# Side-chain substitutions in a minibinder against an LPD7 domain-containing protein

The target was an LPD7 domain-containing protein from Xanthomonadaceae, possibly a single domain of it: MNEIRRTDAQASEKPSFIIPASVAPYYHLDGRVMRSAARPDKIEVVDRGSRMHAYRPVSAFTIRSMVQMAEARGFQEIAITGDAAFQSRAYIEATDRNIGVKGYTPTAKDMEILKNRADRREAKENPKVQAFLAATEKKLMTAAARKFPELKEAFAVRAATDKHAETLQGDKAQAQFRSAMNDRIALALHRGEPLPEVKIRQEPTKATSKDGQER

The starting design was a 90-residue minibinder: MSEADERLARELVRKYVNRGAPISVDDLLRYSIEELEALFSAAALELMEAAEDPDLPDIDKNPIFNPQLRRAHQLFDAVRAALEIKRRRQ

In silico complex, binder last:
Amino acid sequence: MNEIRRTDAQASEKPSFIIPASVAPYYHLDGRVMRSAARPDKIEVVDRGSRMHAYRPVSAFTIRSMVQMAEARGFQEIAITGDAAFQSRAYIEATDRNIGVKGYTPTAKDMEILKNRADRREAKENPKVQAFLAATEKKLMTAAARKFPELKEAFAVRAATDKHAETLQGDKAQAQFRSAMNDRIALALHRGEPLPEVKIRQEPTKATSKDGQER
Amino acid sequence: MSEADERLARELVRKYVNRGAPISVDDLLRYSIEELEALFSAAALELMEAAEDPDLPDIDKNPIFNPQLRRAHQLFDAVRAALEIKRRRQ
Repeated sequence: MNEIRRTDAQASEKPSFIIPASVAPYYHLDGRVMRSAARPDKIEVVDRGSRMHAYRPVSAFTIRSMVQMAEARGFQEIAITGDAAFQSRAYIEATDRNIGVKGYTPTAKDMEILKNRADRREAKENPKVQAFLAATEKKLMTAAARKFPELKEAFAVRAATDKHAETLQGDKAQAQFRSAMNDRIALALHRGEPLPEVKIRQEPTKATSKDGQER
Repeated sequence: MSEADERLARELVRKYVNRGAPISVDDLLRYSIEELEALFSAAALELMEAAEDPDLPDIDKNPIFNPQLRRAHQLFDAVRAALEIKRRRQ
């Protein structure tokens, strides 16, 4: 049973049923039952105030929603039960919001994810990263590279990213690849790490090993 | 919801989220309630997909770091606003 339960000193008090504005638009409420607004026949959560039960399959978005509800209700500590994927993601979301977790020992992967999230938050305040993300045309790129010389290489990687994205099928895949690579570049700039590489195919026109014909 | 409404919703998500076209509530008001409901569901699914990446920090607080996520939030909010206007006029 995938469940989040309040375990702090206030757990015996009258339960709160607050649903924050960041959660409410994504669900239709039918008493204590939360259904997906996007798929209305899908039951997502049964909300008992101090405990919340997630129906399988549970999305990462709904796990996040349950923790946001816990945060809004003033939970200081929770117990998480269920499968490993549920416990891992709920731990990450809770720890990010300074909610204590009982009975779950985080994995090395959980701690890596929390570290990456913290670094991304810090990277948004880094002037070098801000200059990279703001420079959307050649004049701005030139000015940014004069102030931060390592951005010259970062813009070259972005240009290679853009070229590779043109080989991908569909606007969504192209946009996702560009966004993911710019995110990786920004994080590497913040950490002072080597920039990611974009591999260039040696055999033009030959794209036999990919999975994406159609399907 | 009809297959035509779902197809239109996917096309509009590509236009506003993937291609980055400017989002306007006024432009959205020309669609029917049924079309806007389909678009609302499609925009919500884009945000739900983004949540699958556990490395992205709180996707509802700082979307500016990810332009595609930012546009999906803007579309979601604009469609909600357009639906509210349309339903009040009924």

Every structure and binding outcome described here was predicted by computation, and none was measured.

The site on the target was mostly helical. P25, Y26, A37, A38 and F61 offered nonpolar surface, while R64, R89, R117, R120, R121 and K124 made an extended basic region. Elsewhere lay a mixed patch around L133, S179, D183 and A186, and the charged pair D171 and K172.

The starting binder laid helix 3 and part of helix 4 against the nonpolar surface. The loop between these helices ran along the basic region to the mixed patch, and helix 1 met the charged pair.

## 1. N18Y, D55N and I64L

The first mutant combined N18Y in helix 1 with D55N and I64L in the loop, and was predicted to strengthen binding greatly over the start. Binder I64 had touched only target K124, whereas L64 also reached R120, A123, L133 and A186. Leucine branches farther from the backbone than isoleucine, which may have suited this patch.

Binder Y18 kept the contacts with target D171 and K172. Binder N55 retained a hydrogen bond to target N116 but lost a backbone one to R120. Position 64 offered the most visible explanation, though its share was not isolated. All three substitutions were carried forward.

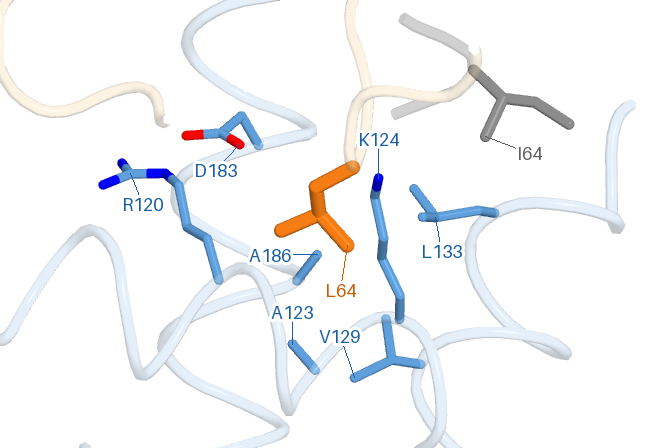
I64L among target R120, A123, K124, V129, L133, D183 and A186, with the old binder laid onto the new pose, the old side chain gray, the new one orange and target residues blue. Only one of the repeated predictions is pictured each time, with dashes for its possible hydrogen bonds; the text goes by what most predictions agree on, which may be fewer bonds.

## 2. Y18D and L64P

Together, Y18D and L64P were computed to be highly unfavorable against the best design so far. Binder P64 touched only target K124, giving up the leucine's wider packing, and proline also restricts a loop's backbone. Binder D18 stayed against target D171 and K172, where its negative charge may have been repelled by D171. Neither substitution was kept.

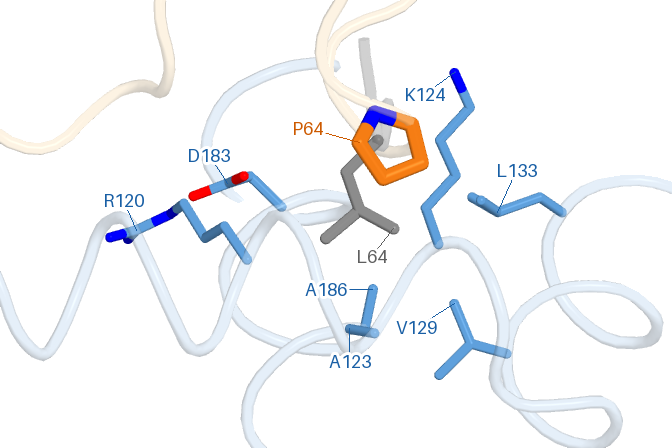
L64P with target R120, A123, K124, V129, L133, D183 and A186.

## 3. S41R and L47I

The helix 3 substitutions S41R and L47I were expected to enhance affinity. Their partners did not change: binder residue 41 rested on target A38, and binder residue 47 on target Y26. In the loop, binder D60 regained a salt bridge to target R64 that had disappeared in mutant 1. The local contacts did not explain the gain, but this mutant became the best design so far.

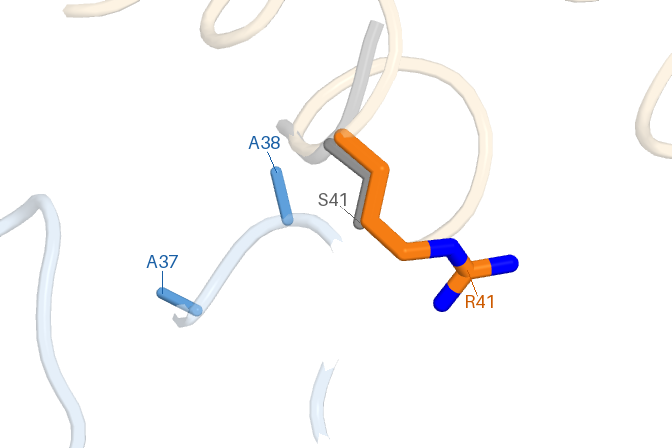
S41R beside target A37 and A38.

## 4. D58W and D60E

Placing D58W and D60E in the loop was predicted to weaken binding. Binder D58 had formed a salt bridge with target R121, while W58 lay against target R97. Binder D60 had paired with target R64 and hydrogen-bonded to target Q68, but E60 only grazed R64. Glutamate preserved the charge, so side-chain length may also have mattered. Both aspartates stayed.

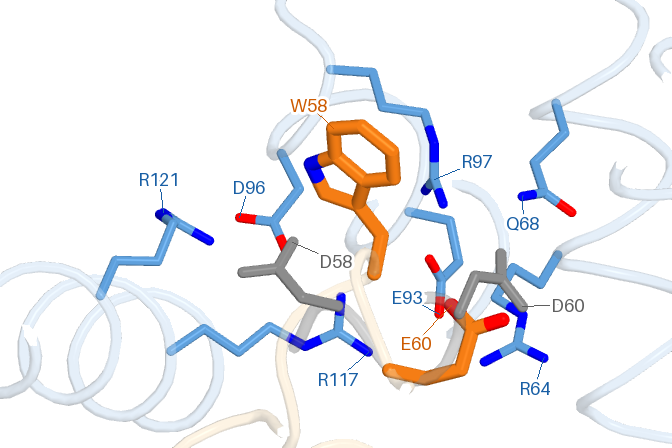
D58W and D60E with target R64, Q68, E93, D96, R97, R117 and R121.

## 5. R41N, E52R and F65N

A mutant carrying R41N and E52R in helix 3 and F65N in the loop was expected to reduce affinity sharply. Binder F65 had covered target L133, S179, N182 and D183, a surface that the small, polar N65 hardly reached. Binder N41 made only faint contact with target A38, from which binder L45 and M48 also withdrew. Binder residue 52 was peripheral before and after. Lost packing in both regions was a plausible cause, and the mutant was dropped.

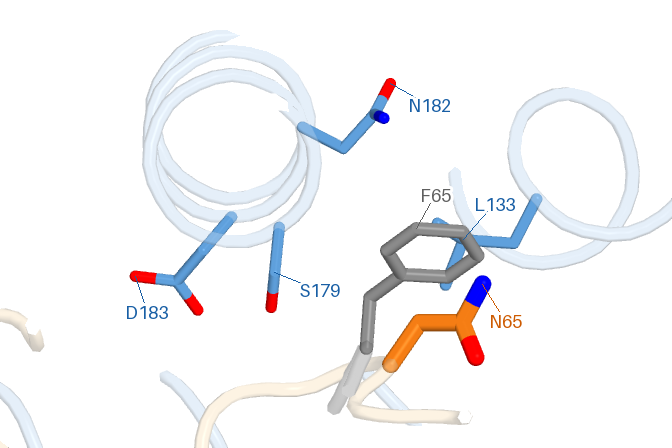
F65N with target L133, S179, N182 and D183.

## 6. R14K, N55W and D60H

R14K in helix 1, joined by N55W and D60H in the loop, was computed to be strongly unfavorable. Binder R14 had touched target D171, binder N55 had hydrogen-bonded to target N116, and binder D60 had engaged target R64 and Q68. None of the replacements found a stable partner, and the binder shifted. The rings may have fitted poorly where short polar groups had sat. Nothing was carried forward.

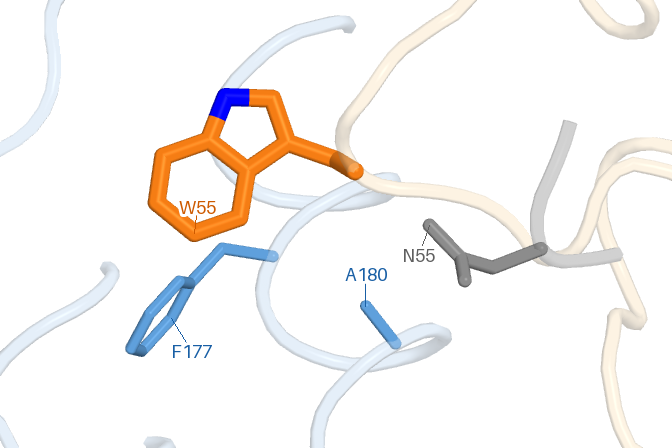
N55W with target F177 and A180, the old binder laid onto the new pose.

## 7. E52M and D60W

With E52M in helix 3 and D60W in the loop, binding was predicted to weaken greatly. The binder changed position, and its W60 lay on target Q176, without the aspartate's links to R64 and Q68. Binder M52, replacing a marginal glutamate, met target P57. The binder's own P57 left target R120 and R121. Removing acidic groups may have loosened the hold on the basic region, and the pair was set aside.

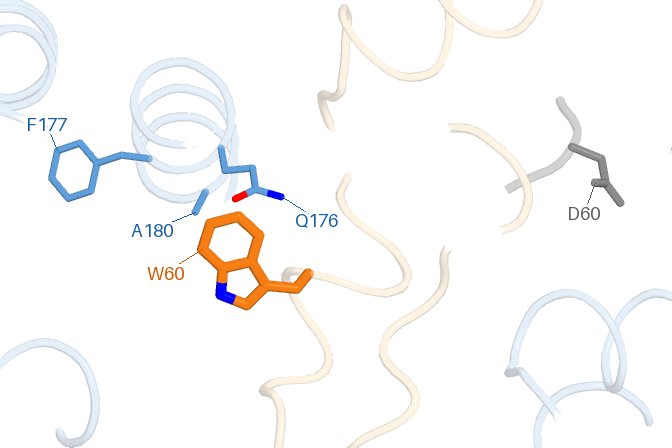
D60W with target Q176, F177 and A180, the old binder laid onto the new pose.

## 8. R41L, L45P and N62R

The combination of R41L, L45P and N62R was expected to reduce affinity substantially. In helix 3, binder L41 still touched target A38, but binder P45 lost that contact. Proline lacks the backbone NH that a helix uses for hydrogen bonding, so it may have distorted this stretch. In the loop, binder R62 merely brushed target R117 and R120, and the asparagine's backbone hydrogen bond to target K124 was gone. The best design so far was unchanged.

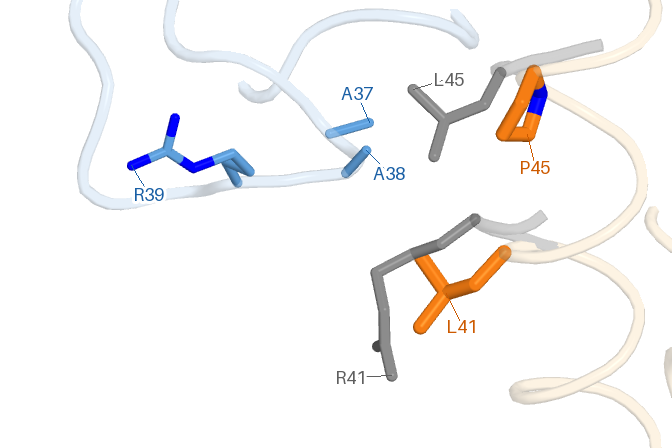
R41L and L45P beside target A37, A38 and R39.

## 9. D60H and L64M

The loop substitutions D60H and L64M were computed to be very unfavorable. In an altered pose, binder H60 met target A180 and hydrogen-bonded to D183, abandoning target R64 and Q68. Binder M64 touched only target R121, leaving the patch that leucine had occupied. New contacts, including a salt bridge from binder D58 to target R89, apparently did not compensate. Both substitutions were discarded.

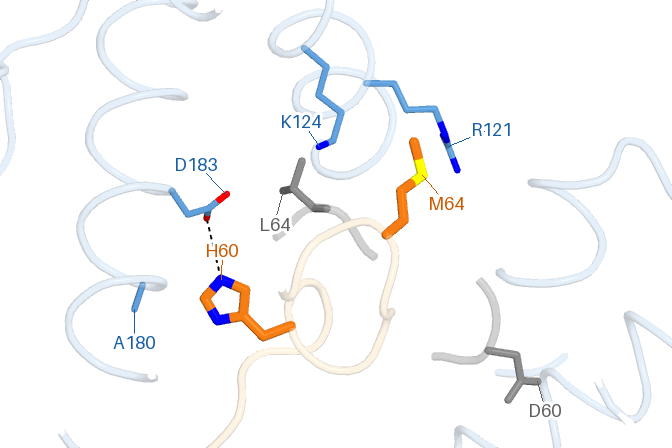
L64M and D60H with target R121, K124, A180 and D183, the old binder laid onto the new pose.

## 10. Y18D, Q68R and F76R

Y18D in helix 1, with Q68R and F76R in helix 4, was predicted to weaken binding severely. The mutant could not be placed reliably, so its contacts were unknown. Previously, binder Y18 had touched target D171 and K172, binder Q68 had hydrogen-bonded to target S179, and binder F76 had rested on target P25 and Y26. A charged arginine was probably a poor match for those rings, though any of the substitutions could have contributed. None was kept.

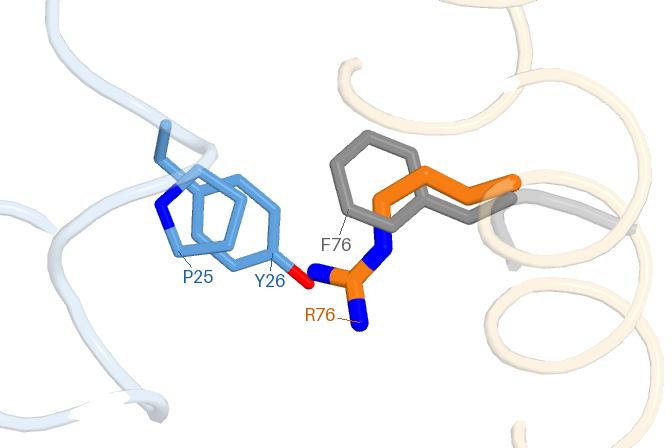
F76R with target P25 and Y26, the mutant laid onto the earlier design's pose.

## 11. Y18Q, D60W and F76V

Introducing Y18Q, D60W and F76V was expected to reduce affinity greatly. Again, no dependable model of the complex emerged. The mutant lacked the aromatic rings that had faced target D171 and K172 from helix 1 and target P25 and Y26 from helix 4, as well as the loop charge that had paired with target R64. These losses could not be weighed separately, and it was dropped.

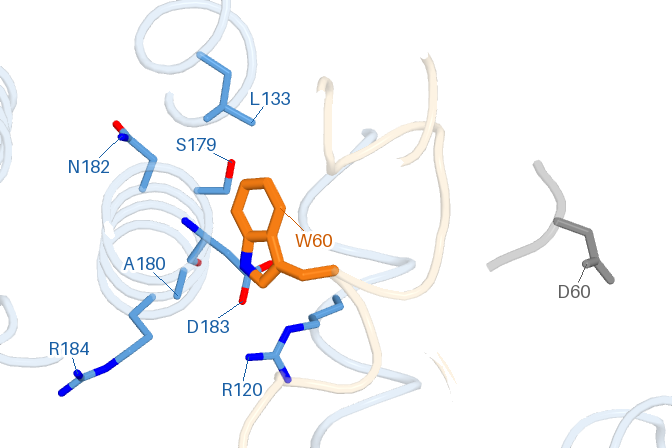
D60W with target R120, L133, S179, A180, N182, D183 and R184, the mutant laid onto the earlier design's pose.

## 12. A44L, E52V and D58G

A44L and E52V in helix 3, plus D58G in the loop, were computed to be highly unfavorable. Binder L44 extended the alanine's contact with target Y26 to A37 and A38. However, binder L45 lost target A38 and binder M48 lost target Y26 and A38, suggesting that the added bulk displaced its neighbors. Binder G58 gave up the salt bridge to target R121, while binder residue 52 remained marginal. The mutant was not retained.

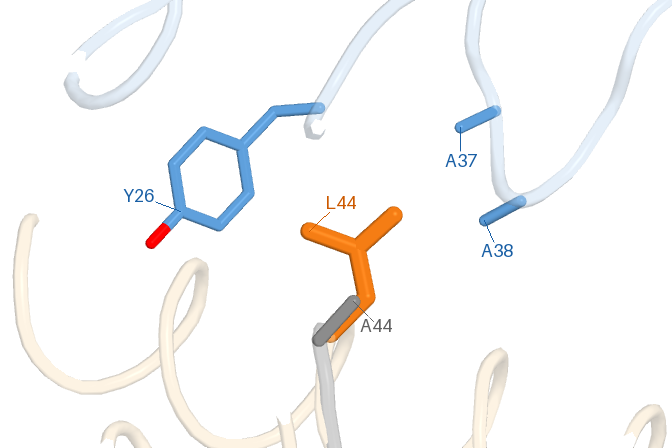
A44L against target Y26, A37 and A38.

## 13. R14I and E49L

Pairing R14I in helix 1 with E49L in helix 3 was predicted to weaken binding. Binder I14 still touched target D171, although without a complementary charge. Binder E49 had formed a salt bridge with target K172, whereas L49 had no lasting contact. Poorer charge matching was a reasonable explanation, alongside the lost bridge between binder D60 and target R64. The charged residues stayed.

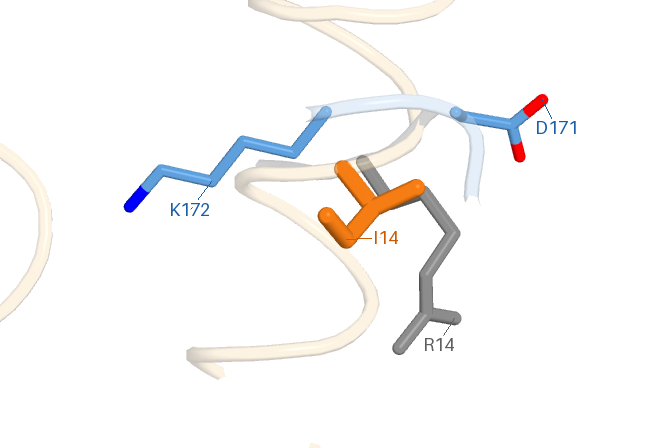
R14I beside target D171 and K172.

## 14. R14K and F76M

R14K in helix 1 and F76M in helix 4 were expected to reduce affinity by a large margin. Binder K14 did not maintain the arginine's contact with target D171, and binder M76 kept target Y26 but lost P25. The binder moved, and its A44 and M48 also left target Y26. Preserving charge and hydrophobicity was seemingly insufficient when side-chain shapes changed. Neither substitution was adopted.

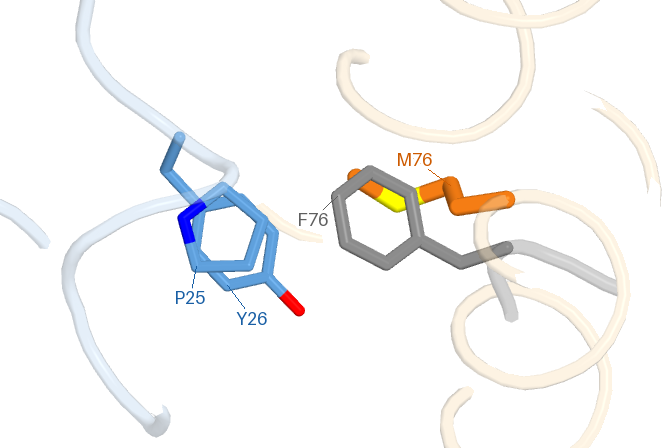
F76M against target P25 and Y26.

## 15. L56E and P57E

The adjacent loop substitutions L56E and P57E were computed to be roughly neutral. Where leucine and proline had packed against arginines, binder E56 formed a salt bridge with target R120, and binder E57 with target R121. Yet E57 also approached the like-charged target D96, and binder D60 lost its bridge to target R64. Gains and losses may have cancelled, and the best design so far remained in place.

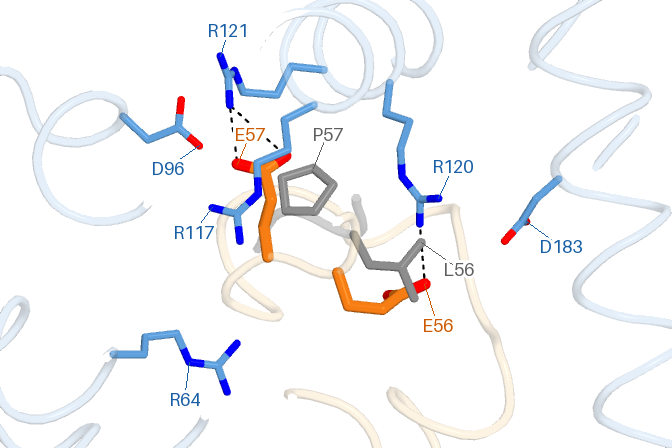
P57E and L56E with target R64, D96, R117, R120, R121 and D183.

## 16. R41M, I47M and E52D

In helix 3, R41M, I47M and E52D were predicted to weaken binding considerably. Binder M41 reached target A37 as well as A38, but binder F40, L45 and M48 lost their contacts with those alanines. Binder M47 only skimmed target Y26, where isoleucine had packed, and binder residue 52 stayed at the fringe. The helix probably sat less snugly overall, and the mutant was set aside.

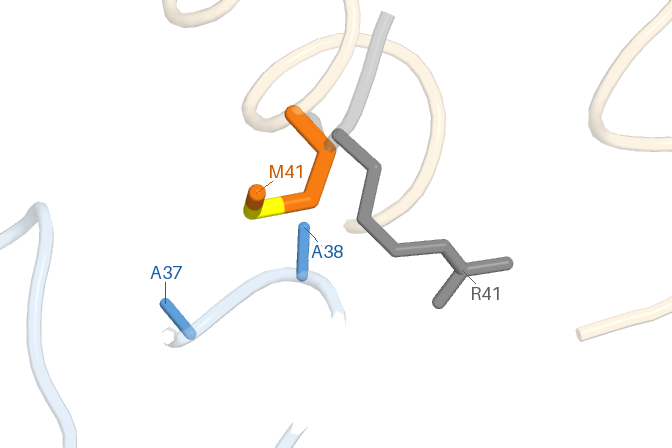
R41M beside target A37 and A38.

## 17. N55E, F76Y and R80V

N55E in the loop, with F76Y and R80V in helix 4, was computed to be strongly unfavorable. Binder E55 kept the hydrogen bond to target N116 and added a salt bridge to R120. Binder Y76 stayed on target Y26 but exchanged packing on P25 for a hydrogen bond to its backbone. Binder V80 lost target P25, and binder D60 lost its bridge to target R64. These losses may have outweighed the new bonds, though they did not clearly explain so large a decline. The substitutions were discarded.

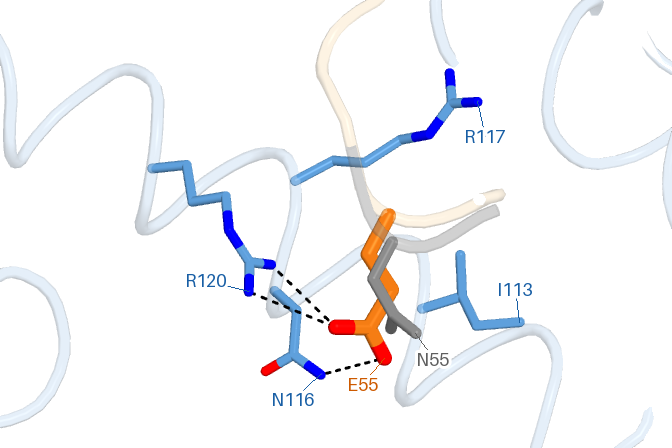
N55E with target I113, N116, R117 and R120.

## 18. E46R, F65P and R80P

The mutant with E46R, F65P and R80P was expected to reduce affinity. In helix 3, binder R46 put a positive charge near target K172, formerly the glutamate's salt-bridge partner. In the loop, binder P65 retained only target L133 from the phenylalanine's contacts. Binder P80 lost target P25 and may have strained helix 4. Repulsion and reduced packing were both plausible causes, and the mutant was not kept.

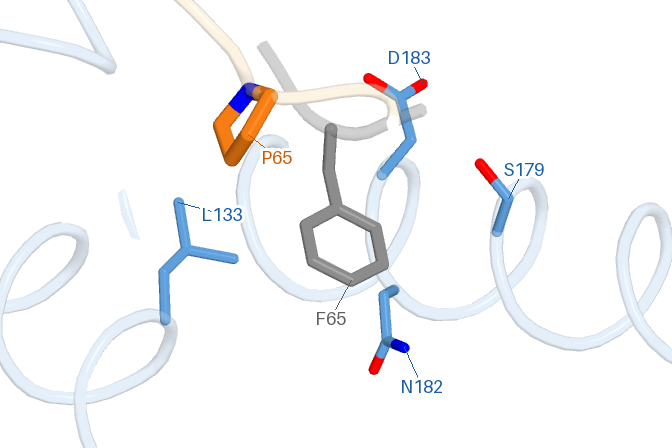
F65P with target L133, S179, N182 and D183.

## The final design and what the target wants

The best design overall was mutant 3, carrying N18Y, S41R, L47I, D55N and I64L. Together these were predicted to strengthen binding greatly over the start, with a confidently modelled interface.

Final sequence: MSEADERLARELVRKYVYRGAPISVDDLLRYSIEELEALFRAAALEIMEAAEDPNLPDIDKNPLFNPQLRRAHQLFDAVRAALEIKRRRQ

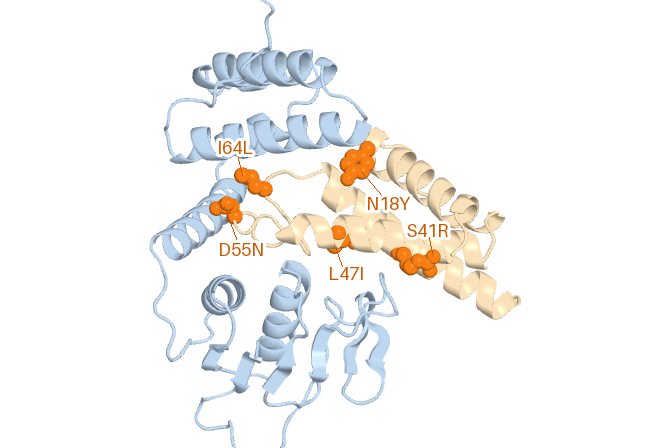
The whole final complex, with the target pale blue, the binder pale orange and side chains that differ from the start as orange spheres.

Because substitutions were tested in groups, preferences at single positions remain inferences. In the binder's loop, the predictions favored leucine at 64 and phenylalanine at 65, packed around target L133. They also favored short acidic side chains at 58 and 60, facing target R121 and R64, and asparagine at 55 beside target N116. Every mutant that replaced binder D60 was predicted to weaken binding.

On the helices, the predictions favored a close fit over target P25, Y26, A37 and A38: a small alanine at binder position 44, nonpolar L45, I47 and M48, phenylalanine at 76, and arginines at 41 and 80. Around target D171 and K172, they favored binder Y18 with complementary charges from R14, R19, E46 and E49.

The predictions argued against new prolines in the contact helices or at binder positions 64 and 65, rings at 60, extra bulk at 44, and like charges near target D171 or K172. A new salt bridge or a larger side chain brought no predicted benefit in mutants 12, 15 and 17, where existing contacts were lost along the way.